# An antibody Fv against a bacterial Fis family transcriptional regulator

The starting design is an Fv that sits mainly on one helix of its target, a bacterial Fis family transcriptional regulator. Every structure here is a model, and every gain, loss or tie is a computational estimate.

Target: MEQNISVNYPESLASSLKMNSSEFSNEMKNISLVKLYEIGRISSTLASKVLKITRLDFLDLLQKYKVSYFANGLESELENDFANA

Starting design: VH: DVQLQESGPSLVKPSQTLSLTCSVTGDSVSSGFWSWIRKFPGNRLEYMGYVDEDGNTLYNPSLKSRISITRDTSKNQYYLDLNSVTTEDTATYYCANMLKYYWGQGTLVTVSA VL: DIVLTQSPATLSVTPGNSVSLSCRASQSLIFGPHWYQQKSHESPRLLIKFADIRVSGIPSRFSGSGSGTDFTLSINSVETEDFGMYFCQQRFSDGWTFGGGTKLEIK

Predicted complex (target, then binder):
């Protein structure tokens, strides 16, 4: 059974962004996974599995956050990062 | 300038396999995600599936055992095979890249006896 | 599967007027829908991603809004080139589905 990690934010931050708690939590999860992908710390395969979406959909989602898709074989090299960390 | 062009038969008999080719110019099928989408009479659109740069596929579960999407990188083409067709598979078939949002012009395939 | 219900099925408008097209999802969408335009004898064209992000090159008279289950495509000051079919698509929740479309036609 996989263990989960929680991160706490003040509810007032979510309110200032006009988000309820669920919307805020989902957005933080999306932003963090997209950024970790962008800086090369995780693969699109791992990120998509965590978000429970297809790899194609994760790559499409990057455009929402103005992150570039890696178009060559570099991404498959990064897929081993999880096993090495 | 990217172009996708569908080709294949316009008429297929029930129980046969529908086979279509997408010819790609201006981009390489060896990278990215290459999809098939169909539009039924009455304007209903259905996503069928894709093949990616590693040769992995993802298919609409409603088509699961009937569909195969493959590619030939040396010809810069990818293909749709849909087995055991019925008249309900009559549709306009589009090849498309659903990451970069390029679409072919579509080809009508009629399934009738 | 998630069902997307678009309404109205047909919308008649005089050029220069503004319209709103509805897309309602059978359950809440994690990410808002994409919107496509399809003119006669053309392939679909992406207008809006994720409910409200206009694609580069799409005129500013097109905008999207909504959250949860209710989404809207708005066209301010409709032009003659805007007539055709409009489809919403969700692809990030429980598979990929399209709405049934709204036909925008000249009044």

Numbering is sequential along each chain. Binder residues carry VH or VL, and unprefixed residues belong to the target.

VH F33, VH Y50, VH L99 and VL W96 surround L56, while VH D52 and VH E53 form salt bridges with R55. VL R91 pairs with D57 and D60, and D60 also engages VL K49, VL H34 and VH Y101. VL F31 and VL F50 lie against L61.

Each mutant is compared with the parent, the best design so far.

## 1. VH L58I/L99E, VL F92G

This mutant is computed to be strongly unfavorable and has no reliable pose. In the parent, VH L58 touches T54, VL F92 touches D57, and VH L99 rests on L56, L59, D60 and Y69. Glutamate probably suits that partly hydrophobic, partly acidic site poorly.

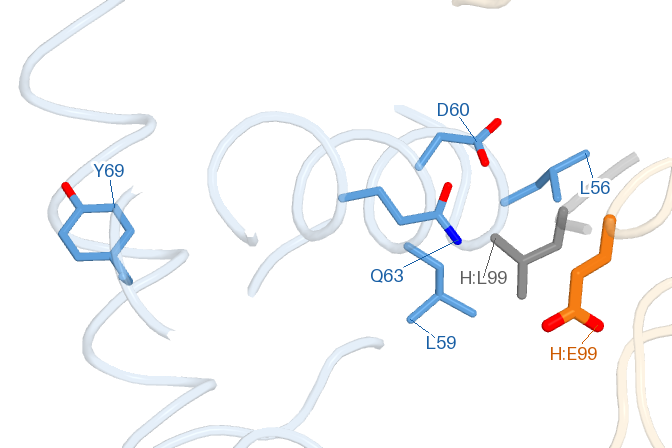
VH L99E near L56, L59, D60 and Y69, with the old side chain gray, the new one orange and target residues blue. Here and below, any dashes link polar atoms that lie close in one sampled model; only those that persist from model to model count as bonds in the text.

## 2. VH F33Y/Y50W, VL F92V

Computed binding goes down sharply, and the model cannot place the Fv with confidence. Both VH rings contact L56 in the parent, so enlarging them may crowd it. Valine also replaces the VL ring against D57.

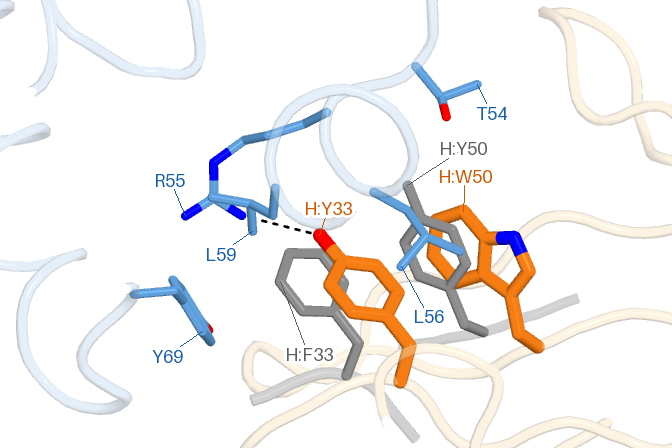
VH F33Y/Y50W beside R55, L56 and L59.

## 3. VH M98S/L99G, VL I30L

The mutant is inferior by the score, with an uncertain pose. VH M98 only grazes the target and VL I30 has no lasting contact, so the likeliest cost is losing the VH L99 side chain from L56 and L59.

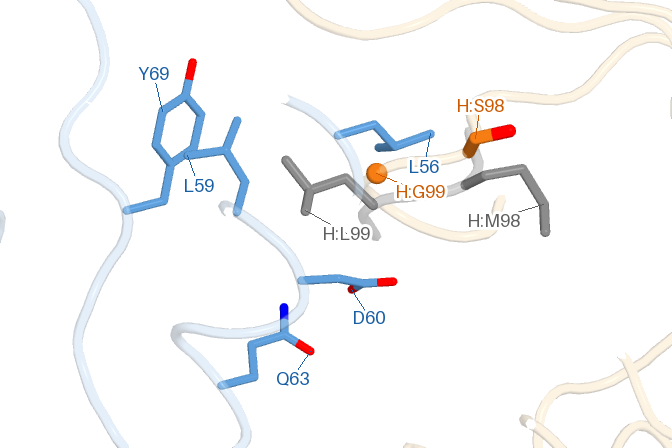
VH M98S/L99G near L56, L59 and D60.

## 4. VH G32D/Y101H, VL K49H

Computed binding stays about level, and the parent is kept. VH Y101 and VL K49 give up their hydrogen bond and salt bridge to D60, leaving histidines that touch Q63, the VH one only faintly. VH D32 gains contact with F70. Either that compensates or these two bonds are dispensable.

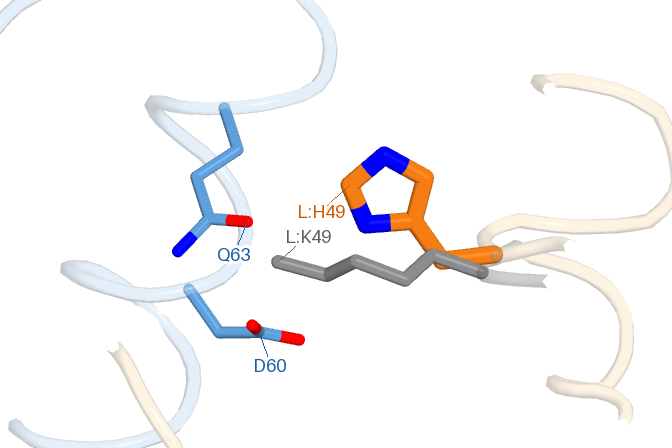
VL K49H beside D60 and Q63.

## 5. VH D54R, VL I30S/D94S

These changes are computed to be favorable, and the mutant becomes the parent. VH D54 had no steady contact, whereas the arginine hydrogen-bonds to T45 and lies against R55 despite their like charge. Neither VL position holds a contact before or after. The arginine's reach may help, as may shedding two negative charges against an acidic target surface.

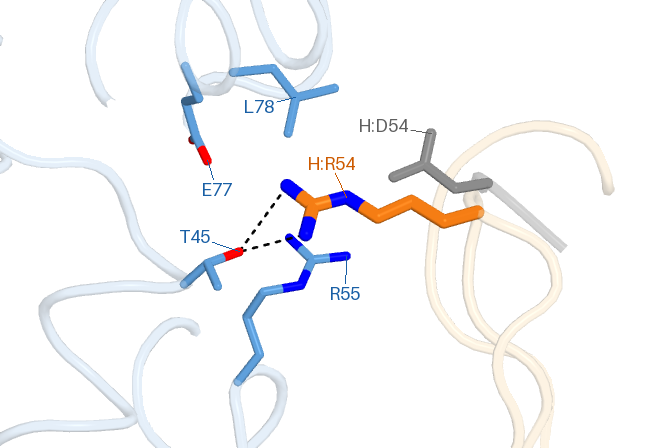
VH D54R among T45, R55, E77 and L78.

## 6. VH D52K, VL I53T/R91Q

A much weaker binder is expected, and no dependable pose emerges. Lysine puts a positive charge where VH D52 paired with R55, and glutamine cannot keep the salt bridges from VL R91 to D57 and D60. Both losses plausibly outweigh altering VL I53, which leans on K64.

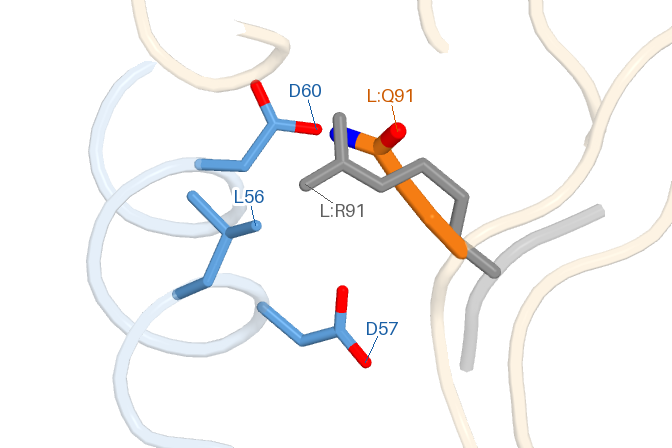
VL R91Q, laid onto the parent's pose, near L56, D57 and D60.

## 7. VH R54L, VL F50L/F92G

Computed binding goes down, and the Fv shifts. VH L54 still touches R55 but loses the bond to T45. VL L50 trades K64 for D57, and VL G92 loses contact with D57 and D60. VH L99 leaves L56 and D60, while VL H34 switches its hydrogen bond from D60 to D57. A new bond from VH E53 to Y69 apparently cannot offset the looser core.

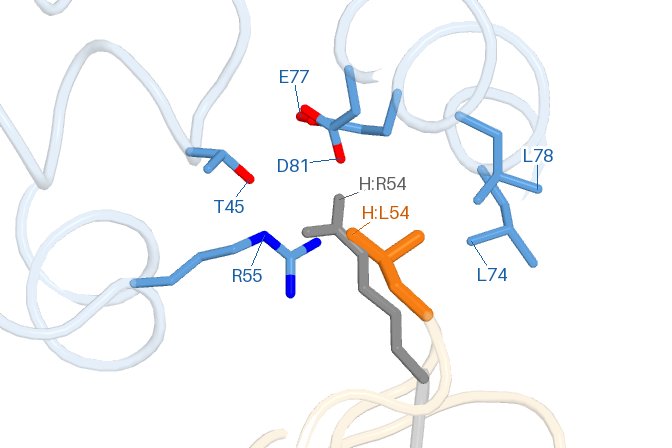
VH R54L near T45, R55 and L78.

## 8. VH R54K, VL R91E/F92Y

By the score this mutant is far inferior, and its placement is unresolved. The two conservative changes alter side chains that contact T45 and R55 (VH) or D57 and D60 (VL). The main suspect is VL R91E, which would turn two salt bridges into repulsion.

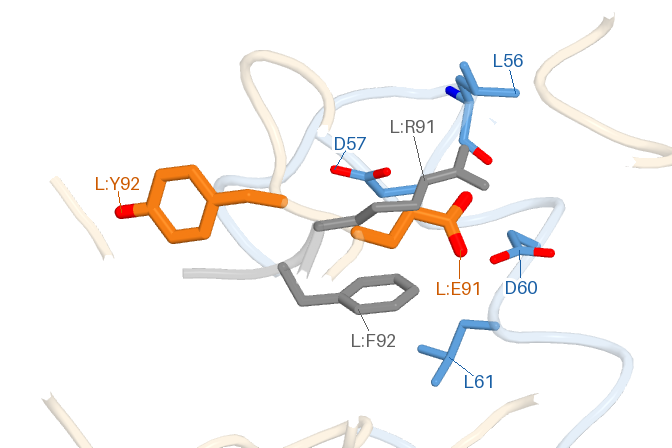
VL R91E/F92Y, overlaid on the parent's pose, beside D57 and D60.

## 9. VH Y50F/D52A/R54Y

The combination is computed to be very unfavorable and yields no trustworthy pose. Alanine cannot pair with R55, tyrosine replaces the arginine bonded to T45, and the ring on L56 loses its hydroxyl. As in mutant 6, the missing VH D52 salt bridge is a plausible cause.

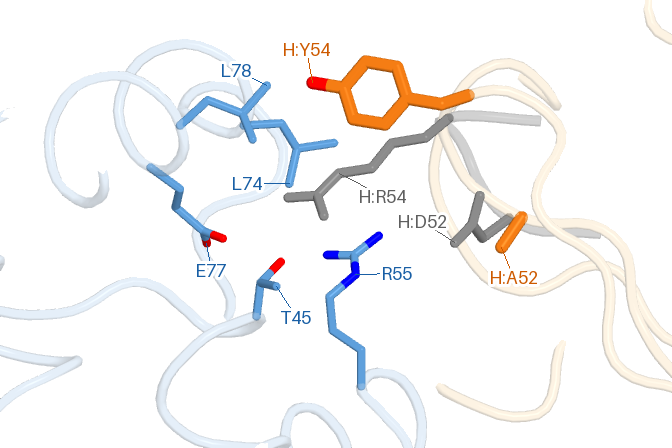
VH D52A/R54Y, placed on the parent's pose, near T45 and R55.

## 10. VL F31D/S93V/W96R

This mutant is expected to be a stronger binder and takes over as parent. Where VL F31 rested on N30 and L61, aspartate hydrogen-bonds to N26 and N30 and forms a salt bridge with K64. VL V93 gains contact with K52.

VL R96 keeps the tryptophan's packing on L56 and D57 and forms salt bridges with D57 and D60. VL R91 loses its own bridges to that pair and now touches I53, so the charge pairing changes hands. VH E53 also bonds to Y69. Better charge matching probably contributes, though no single change can be credited.

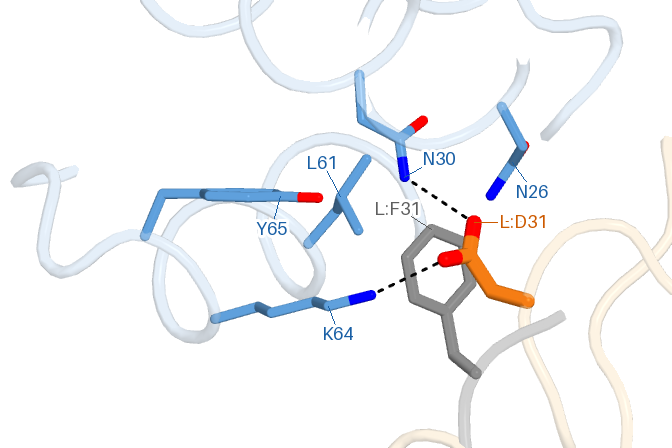
VL F31D among N26, N30, L61 and K64.

## 11. VH M98L, VL R54L/F92S

Computed binding goes up, and all three changes are carried forward. VH L98 brushes L56, like the methionine, and also D60. VL position 54 stays clear of the target, and VL position 92 makes only glancing contact before and after. The contacts do not explain the gain.

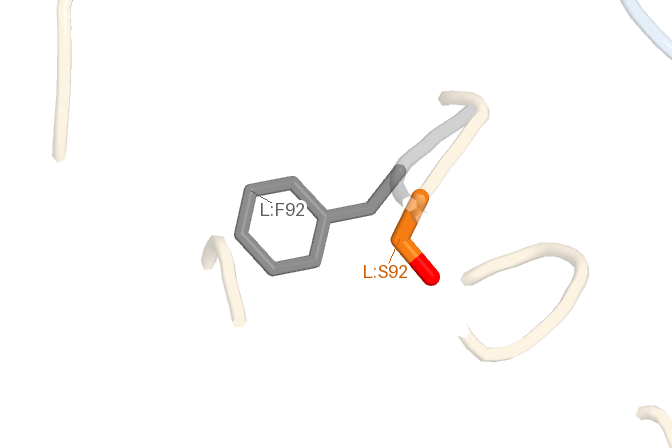
VL F92S, with no target residue close enough to be drawn.

## 12. VH R54K/L99P/Y101P

The result is inferior by the score. VH R54 only skims the target in this parent, and lysine finds a salt bridge with E79, although it sits near the positive R55. VH P99 exchanges L56 for Q63, VH P101 loses D60, and VL R96 stops packing on D57. Two prolines may distort CDR-H3 enough to cancel any benefit.

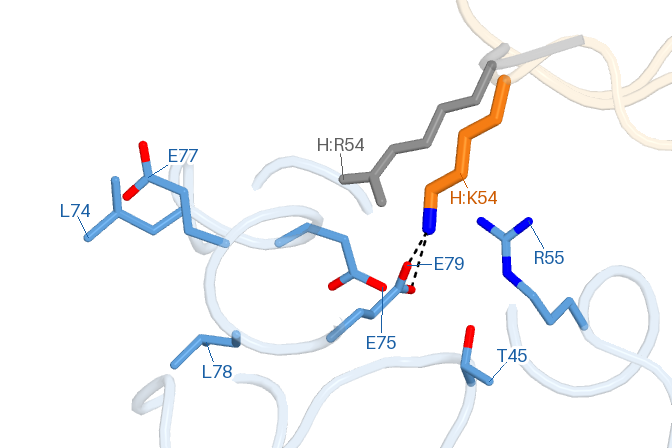
VH R54K near R55, E77, L78 and E79.

## 13. VH G32Y/Y50D, VL D31L

Computed binding drops steeply. VH Y32 gains packing on Y69, but VH D50 hardly reaches L56, which the tyrosine covered. VL L31 settles on L61 at the expense of the bonds to N30 and K64, and VL R96 loses its packing on D57. The likely problem is charge beside a hydrophobic residue and a nonpolar side chain among polar partners.

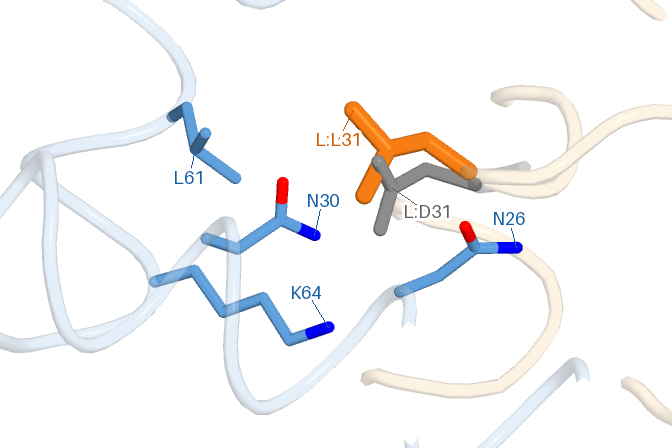
VL D31L beside N30, L61 and K64.

## 14. VH F33H/D52P/L98V

This mutant is expected to bind far more weakly and has no credible pose. Histidine offers a smaller, more polar ring where VH F33 covers R55, L56 and L59, and proline removes the VH D52 salt bridge. Either seems more serious than shortening VH L98, whose contacts are marginal.

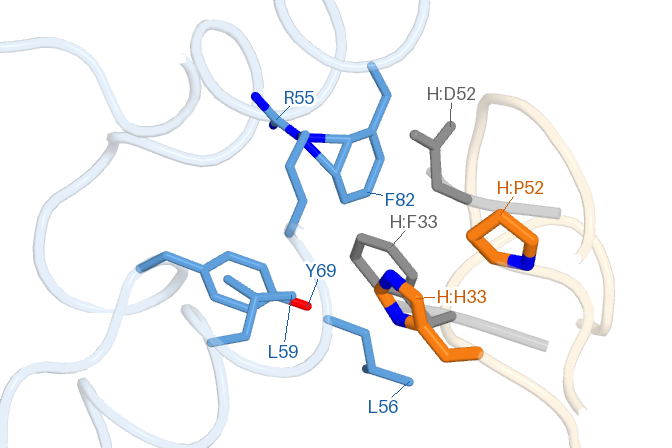
VH F33H/D52P near R55, L56 and L59.

## 15. VH G32D/E53R/L99P

These changes are computed to be highly unfavorable, and the pose moves. VH R53 abandons R55 and L74 for L78, perhaps through charge repulsion. VH P99 keeps L56 and makes a backbone hydrogen bond with Q63 but loses L59 and D60. VH D32 finds no steady partner, and VL R96 no longer packs on L56 or D57.

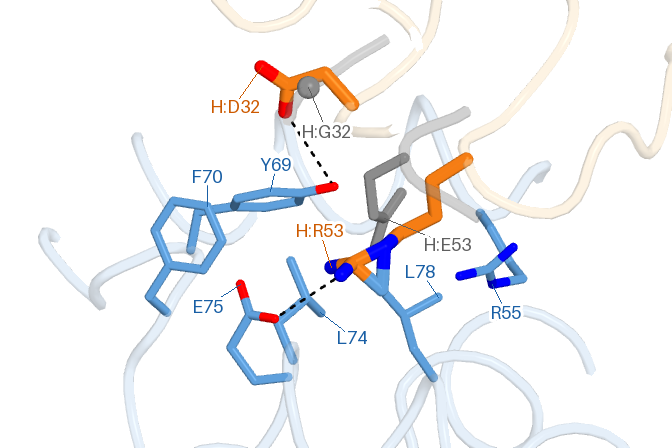
VH G32D/E53R near R55, Y69, L74 and L78.

## 16. VH E53V, VL S30W/D31Q

A markedly weaker binder is expected. VH V53 keeps L74 but cannot pair with R55. VL S30, which in this parent bonds to N26 through its backbone, becomes a tryptophan lying on I53 and L61. VL Q31 drops N30 and reduces the K64 salt bridge to a hydrogen bond, while VL R96 again loses packing on D57. The added bulk seems a poor trade for two salt bridges.

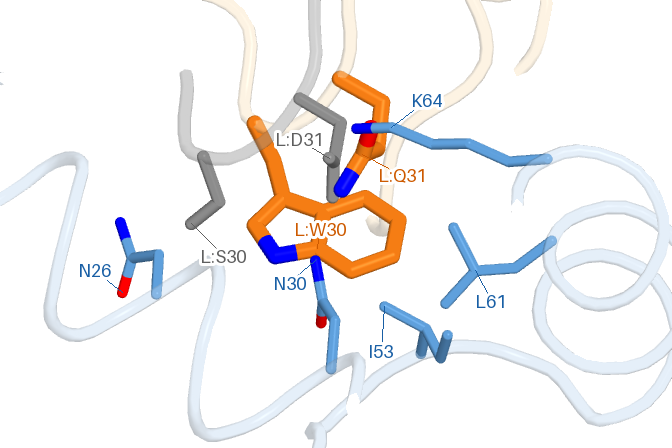
VL S30W/D31Q near N26, N30, I53, L61 and K64.

## The final design

The best design is mutant 11, which carries VH D54R/M98L and VL I30S/F31D/R54L/F92S/S93V/D94S/W96R. It is far superior to the start by the score, although its predicted interface is only moderately confident.

Final design: VH: DVQLQESGPSLVKPSQTLSLTCSVTGDSVSSGFWSWIRKFPGNRLEYMGYVDERGNTLYNPSLKSRISITRDTSKNQYYLDLNSVTTEDTATYYCANLLKYYWGQGTLVTVSA VL: DIVLTQSPATLSVTPGNSVSLSCRASQSLSDGPHWYQQKSHESPRLLIKFADILVSGIPSRFSGSGSGTDFTLSINSVETEDFGMYFCQQRSVSGRTFGGGTKLEIK

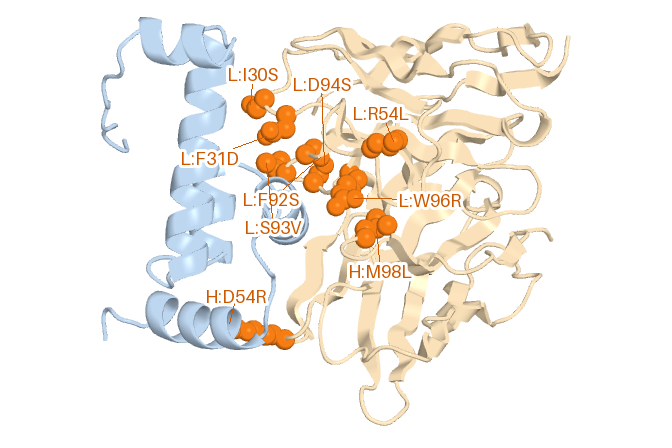
The final complex, with the target pale blue, the binder pale orange and side chains that differ from the start as orange spheres.

## What the target wants

The predictions favor a hydrophobic center ringed by matched charges. Because changes always came in groups, each preference is an inference.

Around L56 and L59, they favor VH F33, VH Y50 and VH L99. Every mutant altering one of these fares worse, including those with conservative ring swaps. R55 is best met by acids at VH 52 and VH 53.

D57 and D60 call for arginine from CDR-L3, first supplied by VL R91 and finally by VL R96. VL H34, VL K49 and VH Y101 add bonds to D60, though the last two can be replaced in one neutral mutant. At the edge, VL D31 suits N30 and K64, VL S30 fits against N26, and VL F50 covers L61. VL 92 needs no ring in the final design.

The predictions argue against positive charge at VH 52 or VH 53, acids facing L56 or the D57 and D60 pair, glycine or proline at VH 99, and trading salt bridges for extra packing.